# Editing a minibinder against a CIA30 family protein

A methionine reaches out from a loop on our target, a CIA30 family protein from Catalimonadaceae, and a 69-residue minibinder gathers side chains around it. Every structure here is computed, and any effect on binding is a prediction rather than a measurement.

Target sequence: MDNDFFFLSNPQYQADWKCINDTIMGGISKSTAYQNHNNHLEWSGELSLKNNGGFASVRYEILPTINLQAYQGLSIVIIGDNKSYKLNLANQLTPKSPRFQARFHSCTTEQIVHIPFLELEASIRGRKVEESFDPSRISMVGFLISEQQEGPFHLTVKSIKPYVQ

Starting binder: FKNFSDIMSEAELQEFLSKLEDLAEKNGVTLTDEQKEQFVEGYVIASTWGGLDMDKILKKLMKHYLKNQ

Modelled complex:
């Protein structure tokens, strides 16, 4: 069964990864994202605390939405830089709707990160809320770096696949 | 003034605007409706993607505004 619902291993598909960084607040953090020759997401840049900044993010808006109701979570194959990141999921794209996040720590070698849907924390624009992630309707996947981790960063995402235990 | 009802509740909008007006007064600034709209738009982007809370974002937006006067 082909579990590549996010199309990261399909060379004929290019997700429209968009970066959103702290420039709206006057920050100067930078990042770029592209899919390389193996169709892996390469997300890199520099996080700066200058001018009251301190975040960089990348996201892919999924249309049509993905239904992973049969699964318990995501397995993400990454190569990082010893910095911590957050996985960011959404059921709806509007700012009124919650974002569902989980923090993970990266290594400099390839690793698999398992993120159960039940462990995702919901928030609406920075306020924690008591809502459960709906795996039957996934409209966005993304990553965030912040937590004052100033300097160069690089996260390679080789695959995002659902799992059952 | 723009309609933000598709983006946030009226209660959240009024909370942000009240805090913005208080902070502007403390800094000796009078904001036009257009400037207040820009602050709301910045808050929406930063809170949606940056994981920061309203108070932190408001202070950062005000500092950015004052630097560019």
């Amino acid at each position: 069964m082909d579990n590549d619902f996010f199309f990261l291993s399909n060379p004929q598909y290019q997700a429209d990864w968009k970066c959103i960084n702290d420039t709206i607040m006057g920050g100067i953090s930078k990042s770029t994202a592209y899919q390389n020759h193996n169709n892996h997401l390469e997300w890199s840049g520099e996080l700066s605390l200058k001018n009251n900044g301190g975040f960089a993010s990348v996201r892919y808006e999924i249309l049509p939405t993905i239904n992973l109701q049969a699964y318990q979570g995501l397995s993400i194959v990454i190569i990082g830089d010893n910095k911590s990141y957050k996985l960011n999921l959404a059921n709806q794209l509007t700012p009124k709707s919650p974002r569902f996040q989980a923090r993970f720590h990266s290594c400099t070698t390839e690793q698999i990160v398992h993120i159960p849907f039940l462990e995702l924390e919901a928030s609406i624009r920075g306020r924690k809320v008591e809502e459960s992630f709906d795996p039957s309707r996934i409209s966005m996947v993304g990553f965030l770096i912040s937590e004052q981790q100033e300097g160069p960063f690089h996260l390679t995402v080789k695959s995002i696949k659902p799992y059952v235990q | 003034f723009k309609n933000f009802s598709d983006i946030m509740s009226e209660a959240e909008l009024q909370e942000f605007l009240s805090k913005l007006e208080d902070l502007a007064e403390k800094n000796g600034v009078t904001l036009t409706d257009e400037q207040k709209e820009q602050f709301v738009e910045g808050y929406v982007i930063a809170s949606t993607w940056g994981g920061l809370d309203m108070d932190k974002i408001l202070k950062k937006l005000m500092k950015h505004y004052l630097k560019n006067q």

That methionine is the target's Met25. Near it lie strands carrying Ile20 and Phe55, while other target loops present Pro95, Arg125 and Arg127. Each round edits the binder's best version so far, which we call the parent.

## Round 1

Ile7 to Leu, Asp22 to Lys and His64 to Asn together leave predicted binding about the same, so the parent stays. Leu7, in the binder's opening loop, still rests on the target's Pro95 but loses a backbone hydrogen bond to Lys96. Asn64 keeps the histidine's contacts with target Met25 and Gly26, and binder position 22 has no lasting contact with either charge.

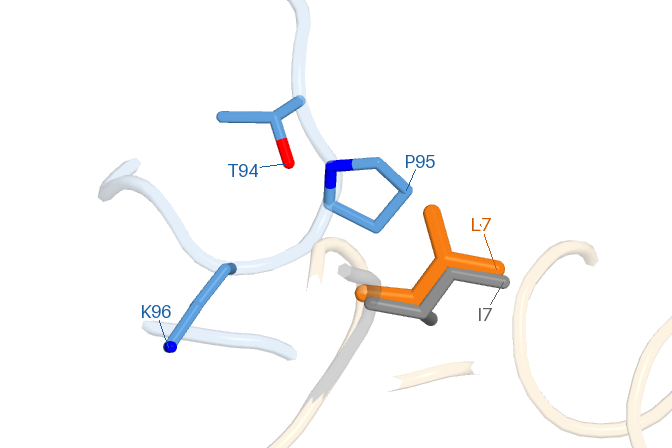
Ile7 to Leu near target Pro95 and Lys96, with the old side chain gray, the new one orange and target residues blue. Here and below, any dashes link polar atoms that lie close in one sampled model; the text goes by what most predictions agree on, which may be fewer bonds.

## Round 2

Ile45 to Lys, Ala46 to Glu and Lys60 to Asn are predicted to destabilize the complex severely. In the parent, Ile45 and Ala46 of helix 2 meet the target's Ile24 and Met25, while Lys60 hydrogen-bonds to the backbone of target Asn52. The variant cannot be placed reliably. Charges against nonpolar partners are a plausible cause, though the edits cannot be separated.

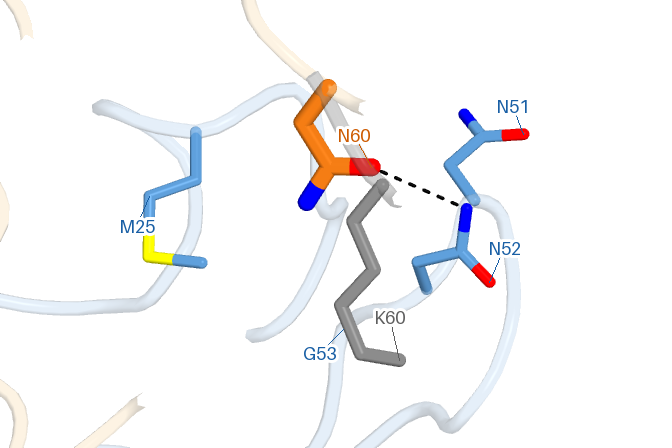
Lys60 to Asn near target Met25, Asn51 and Asn52.

## Round 3

With Tyr43 to Phe, Gly50 to Ala and Lys67 to Ala, the design comes out behind in the prediction. The original residues only graze the target: Tyr43 at Arg125, Gly50 at Phe55 and Leu144, and Lys67 at Asn51. Such light contacts do not explain the loss, and the new arrangement is uncertain.

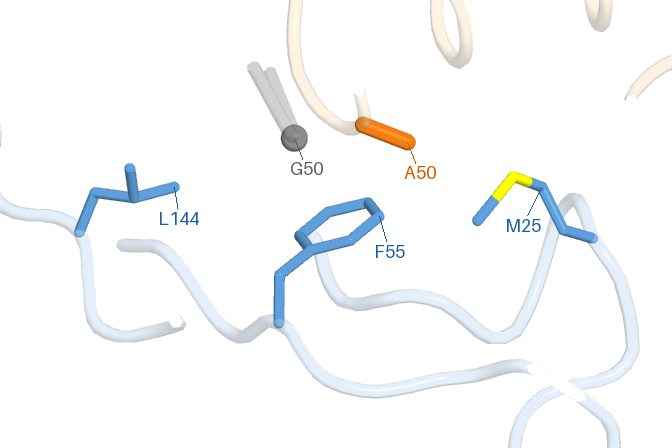
Gly50 to Ala near target Met25, Phe55 and Leu144.

## Round 4

Ile7 to Arg, Ile45 to Trp and Trp49 to Ser are predicted to diminish binding sharply, leaving no dependable model of the complex. The parent's Trp49 spreads its rings across the target's Ile20, Arg59 and Met140, a surface serine is too small to cover. That may matter, but the isoleucines resting on target Pro95 and Ile24 change too.

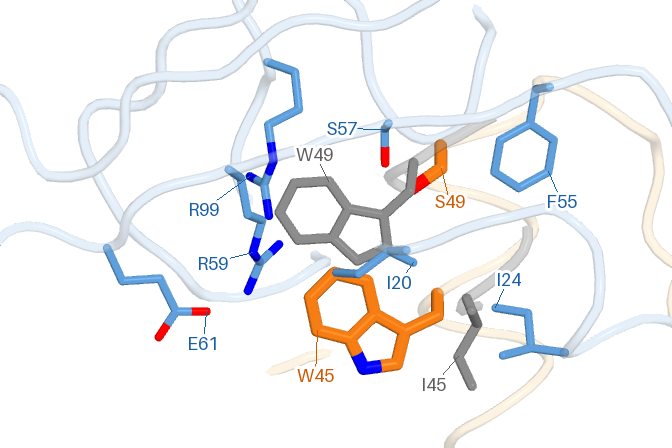
Trp49 to Ser and Ile45 to Trp near target Ile20, Ile24 and Arg59.

## Round 5

Glu12 to Leu, on its own, is predicted to bind more weakly. The glutamate, in helix 1, forms a salt bridge with the target's Arg125. We cannot say with confidence where the variant sits, but leucine has no charge to offer, which probably accounts for the loss.

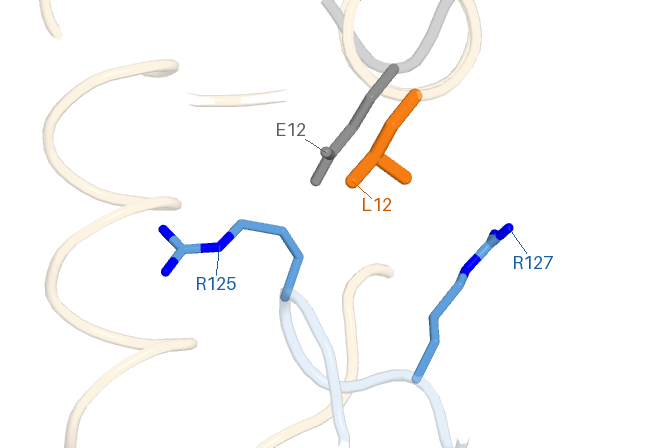
Glu12 to Leu beside target Arg125 and Arg127.

## Round 6

Ile45 to Val, Trp49 to Tyr and Lys63 to Leu finish level with the parent in the prediction and are not kept. Val45 still meets the target's Ile24, and Leu63 its Asn52. Tyr49 retains target Ile20 and Arg59 but lets go of Met140, suggesting that a smaller aromatic ring can do much of the tryptophan's job.

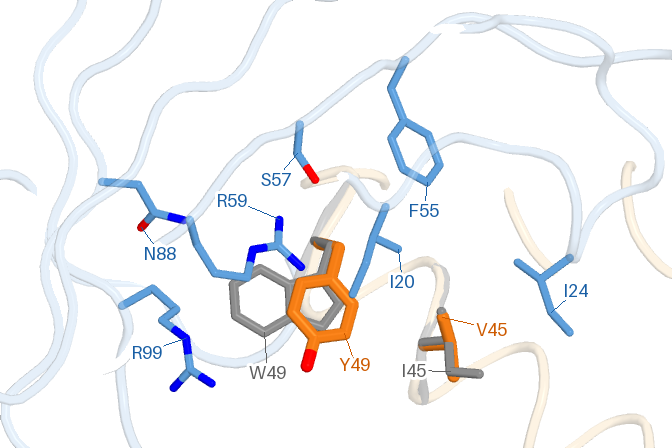
Trp49 to Tyr and Ile45 to Val near target Ile20, Ile24 and Arg59.

## Round 7

Glu12 to Asp is predicted to boost binding, and it becomes part of the parent. Where the glutamate pairs with the target's Arg125, aspartate pairs with both Arg125 and Arg127. The charge is unchanged, so the shorter side chain seems to position it better between the arginines.

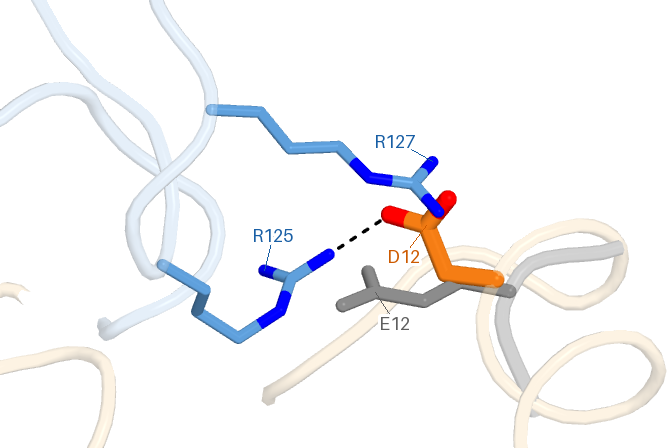
Glu12 to Asp beside target Arg125 and Arg127.

## Round 8

Thr48 to Asn comes out far behind in the prediction, with no clear placement on the target. Thr48, in helix 2, lies against the target's Arg99. Asparagine lacks threonine's methyl group and brings a more polar amide, which may fit this spot poorly.

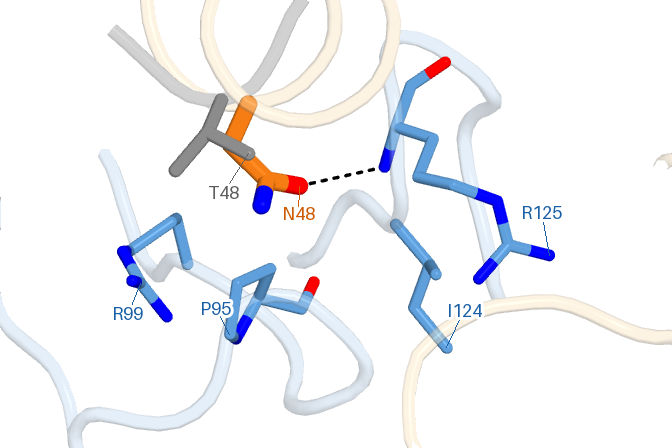
Thr48 to Asn near target Pro95, Arg99 and Arg125.

## Round 9

Ala46 to Lys, Ser47 to Thr and Leu52 to Arg are predicted to bind much more weakly. The parent's Ala46 and Leu52 touch target Met25, and Ser47 touches Arg125. The variant's position is unresolved, but long cations may suit neither the methionine nor the arginines nearby.

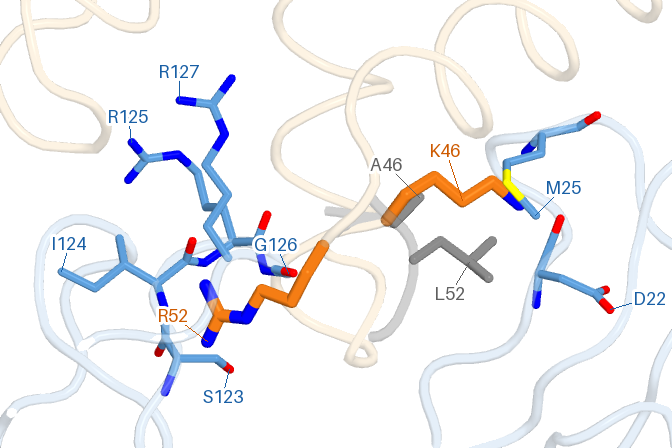
Ala46 to Lys and Leu52 to Arg, laid onto the parent's bound position, near target Met25, Arg125 and Arg127.

## Round 10

Ile7 to Ala, Lys60 to Tyr and Leu61 to Met are predicted to destabilize the complex. Ala7 stays on target Pro95, trading a backbone hydrogen bond to Arg125 for one to Lys96. Tyr60 and Met61 still touch target Met25, but the bond from position 60 to the backbone of target Asn52 disappears. So do bonds from binder Asp6 to target Thr94 and binder Lys67 to target Asn51. With packing largely preserved, these polar losses may explain the decline.

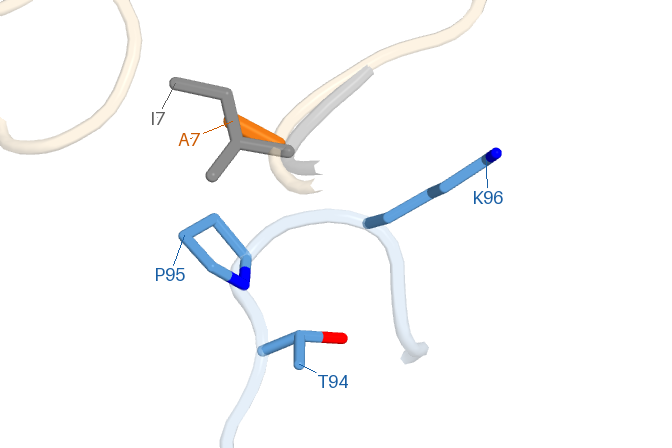
Ile7 to Ala near target Thr94, Pro95 and Lys96.

## Round 11

Gly50 to Phe is predicted to bind much more tightly and is carried forward. Glycine, having no side chain, merely brushes the target's Phe55 and Leu144. The new ring on helix 2 nestles against target Ile20, Asn21, Asp22, Ile24, Met25 and Phe55. The binder's Leu52 also gains contact with Phe55, and its Ile57 with Met25. The ring appears to fill a vacant hollow, burying nonpolar surface on both partners.

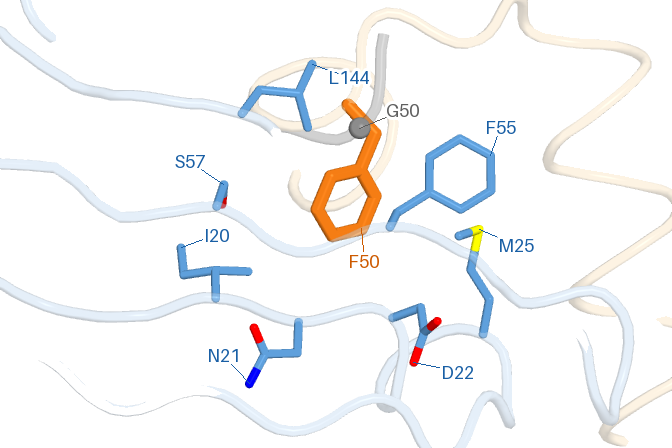
Gly50 to Phe among target Ile20, Asn21, Asp22, Met25 and Phe55.

## Round 12

Phe50 to Ser is predicted to diminish binding greatly, and no trustworthy arrangement emerges. A small, polar serine cannot replace the ring's broad contact with target Ile20, Met25 and Phe55, so the hollow presumably empties again.

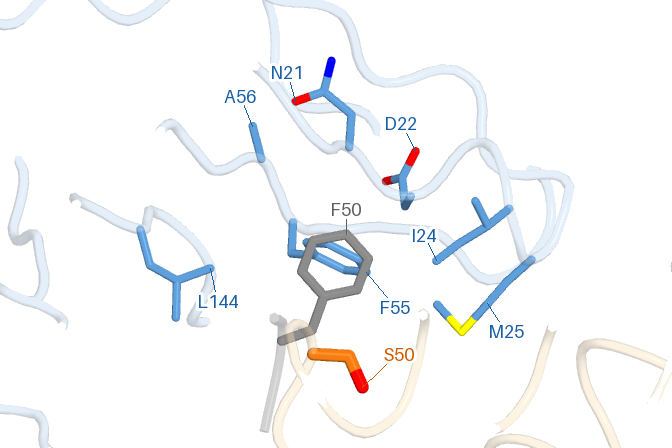
Phe50 to Ser near target Ile24, Met25 and Phe55.

## Round 13

His64 to Asn, now alone, makes no appreciable difference to the prediction, and the parent keeps histidine. Either side chain reaches from helix 3 to the target's Met25 and Gly26, so the ring seems dispensable.

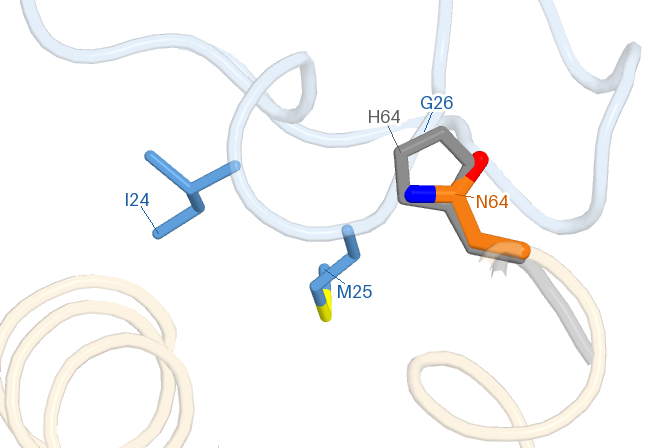
His64 to Asn beside target Met25 and Gly26.

## Round 14

Asp12 to Asn, Phe50 to Leu and Met54 to Leu fall far behind in the prediction, without a credible bound structure. Asparagine removes the charge that pairs with target Arg125 and Arg127, while Leu50 offers less surface than the ring beside target Phe55. Either could be responsible, and Met54, though it has no persistent target contact, cannot be ruled out.

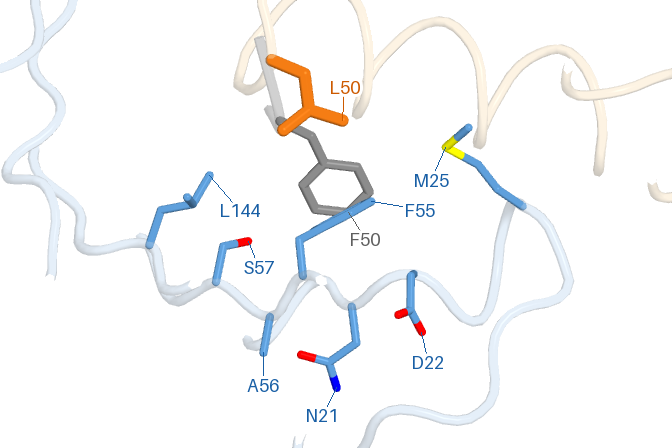
Phe50 to Leu near target Asp22, Met25 and Phe55.

## Round 15

Ile7 to Leu, Ile57 to Val and His64 to Asn are predicted to stabilize the complex, and all three enter the parent. Leu7 keeps target Pro95 and adds a backbone hydrogen bond to Arg125. Val57 draws back from target Met25, while Asn64 holds on to Met25 and Gly26. The contacts offer no clear explanation, particularly since Leu7 and Asn64 also appear in the neutral first round and Val57 is not tested alone.

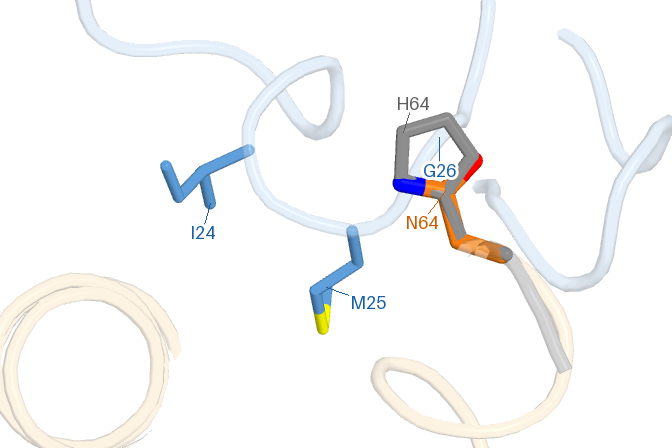
His64 to Asn near target Ile24, Met25 and Gly26.

## Round 16

Asp6 to Thr, Ala46 to Trp and Thr48 to Phe are predicted to weaken binding substantially. Trp46 extends from target Met25 to Asp22 and Phe55, and Phe48 from target Arg99 to Leu93, Thr94 and Pro95. Other contacts appear too, including a salt bridge from binder Glu15 to target Arg127.

However, the binder's Phe50 and Leu52 lose target Met25, its Trp49 loses target Met140, and position 6 loses its backbone hydrogen bond to target Thr94. The added bulk may displace packing that matters more than the new contacts do.

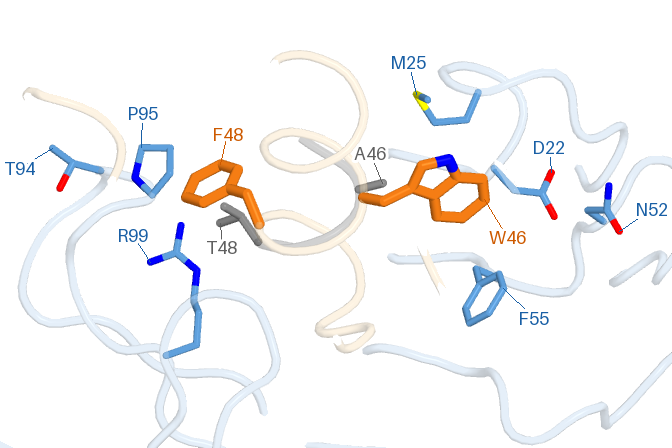
Thr48 to Phe and Ala46 to Trp near target Met25, Phe55, Pro95 and Arg99.

## Round 17

Tyr43 to Ala leaves predicted binding essentially unchanged and is not adopted. The tyrosine's contact with target Arg125 vanishes, but the binder's Met8 and Val44 now meet that arginine, perhaps compensating. Binder Phe50 also picks up target Ile24, while Asn64 slips off target Met25 and Gly26.

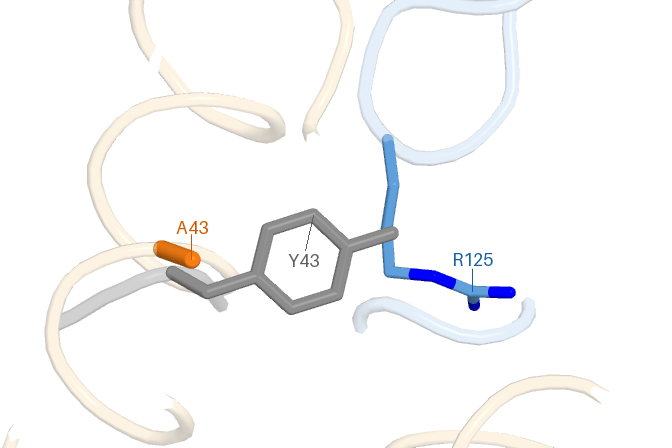
Tyr43 to Ala beside target Arg125.

## Round 18

For Asp53 to Tyr, the prediction is much weaker binding, with the binder's placement in doubt. Asp53, in the loop after helix 2, only skims the target's Arg125 and Gly126. Lost negative charge or a disturbed loop might contribute, but the contacts do not settle it.

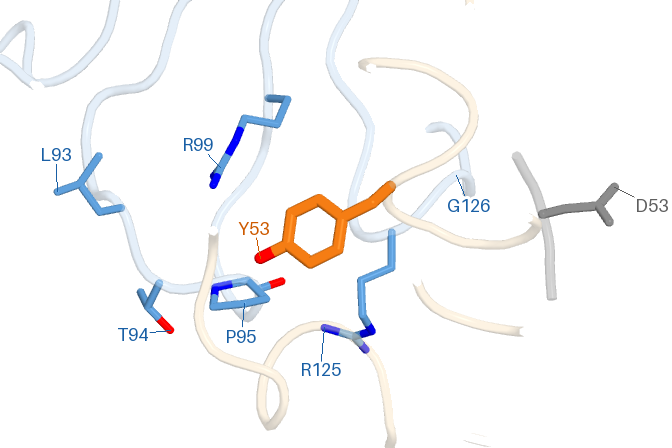
Asp53 to Tyr, laid onto the parent's bound position, near target Arg125 and Gly126.

## The best design and what the target wants

The best design comes from round 15 and carries Leu7, Asp12, Phe50, Val57 and Asn64. It is predicted to bind much more tightly than the start, and its interface is modelled with confidence.

Final binder: FKNFSDLMSEADLQEFLSKLEDLAEKNGVTLTDEQKEQFVEGYVIASTWFGLDMDKVLKKLMKNYLKNQ

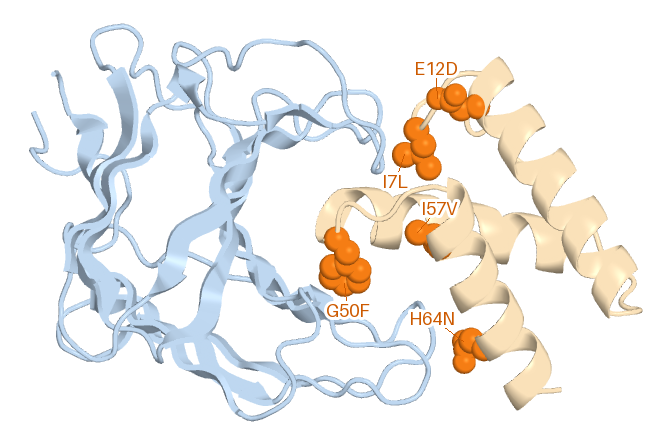
The final complex, with the target pale blue, the binder pale orange and side chains that differ from the start as orange spheres.

The predictions favor a nonpolar center around the target's Met25. Phenylalanine at binder position 50 gives the largest gain, fitting against target Ile20, Met25 and Phe55. Around it, they favor an aromatic ring at 49 and compact nonpolar side chains at 45, 46, 52 and 61, though that evidence comes from combined edits.

At the edges, they favor an acid at binder position 12, preferably aspartate, facing the target's Arg125. The best design also keeps Thr48 against target Arg99, Leu7 on target Pro95, and a hydrogen bond from Lys60 to the backbone of target Asn52. Binder positions 43 and 64 tolerate smaller residues.

The predictions argue against serine at 50, leucine at 12, asparagine at 48 and tyrosine at 53. More tentatively, they discourage charge at 45, 46 or 52, and large rings at 46 and 48 together. Added bulk appears to pay where it fills an empty space and leaves the neighboring contacts intact.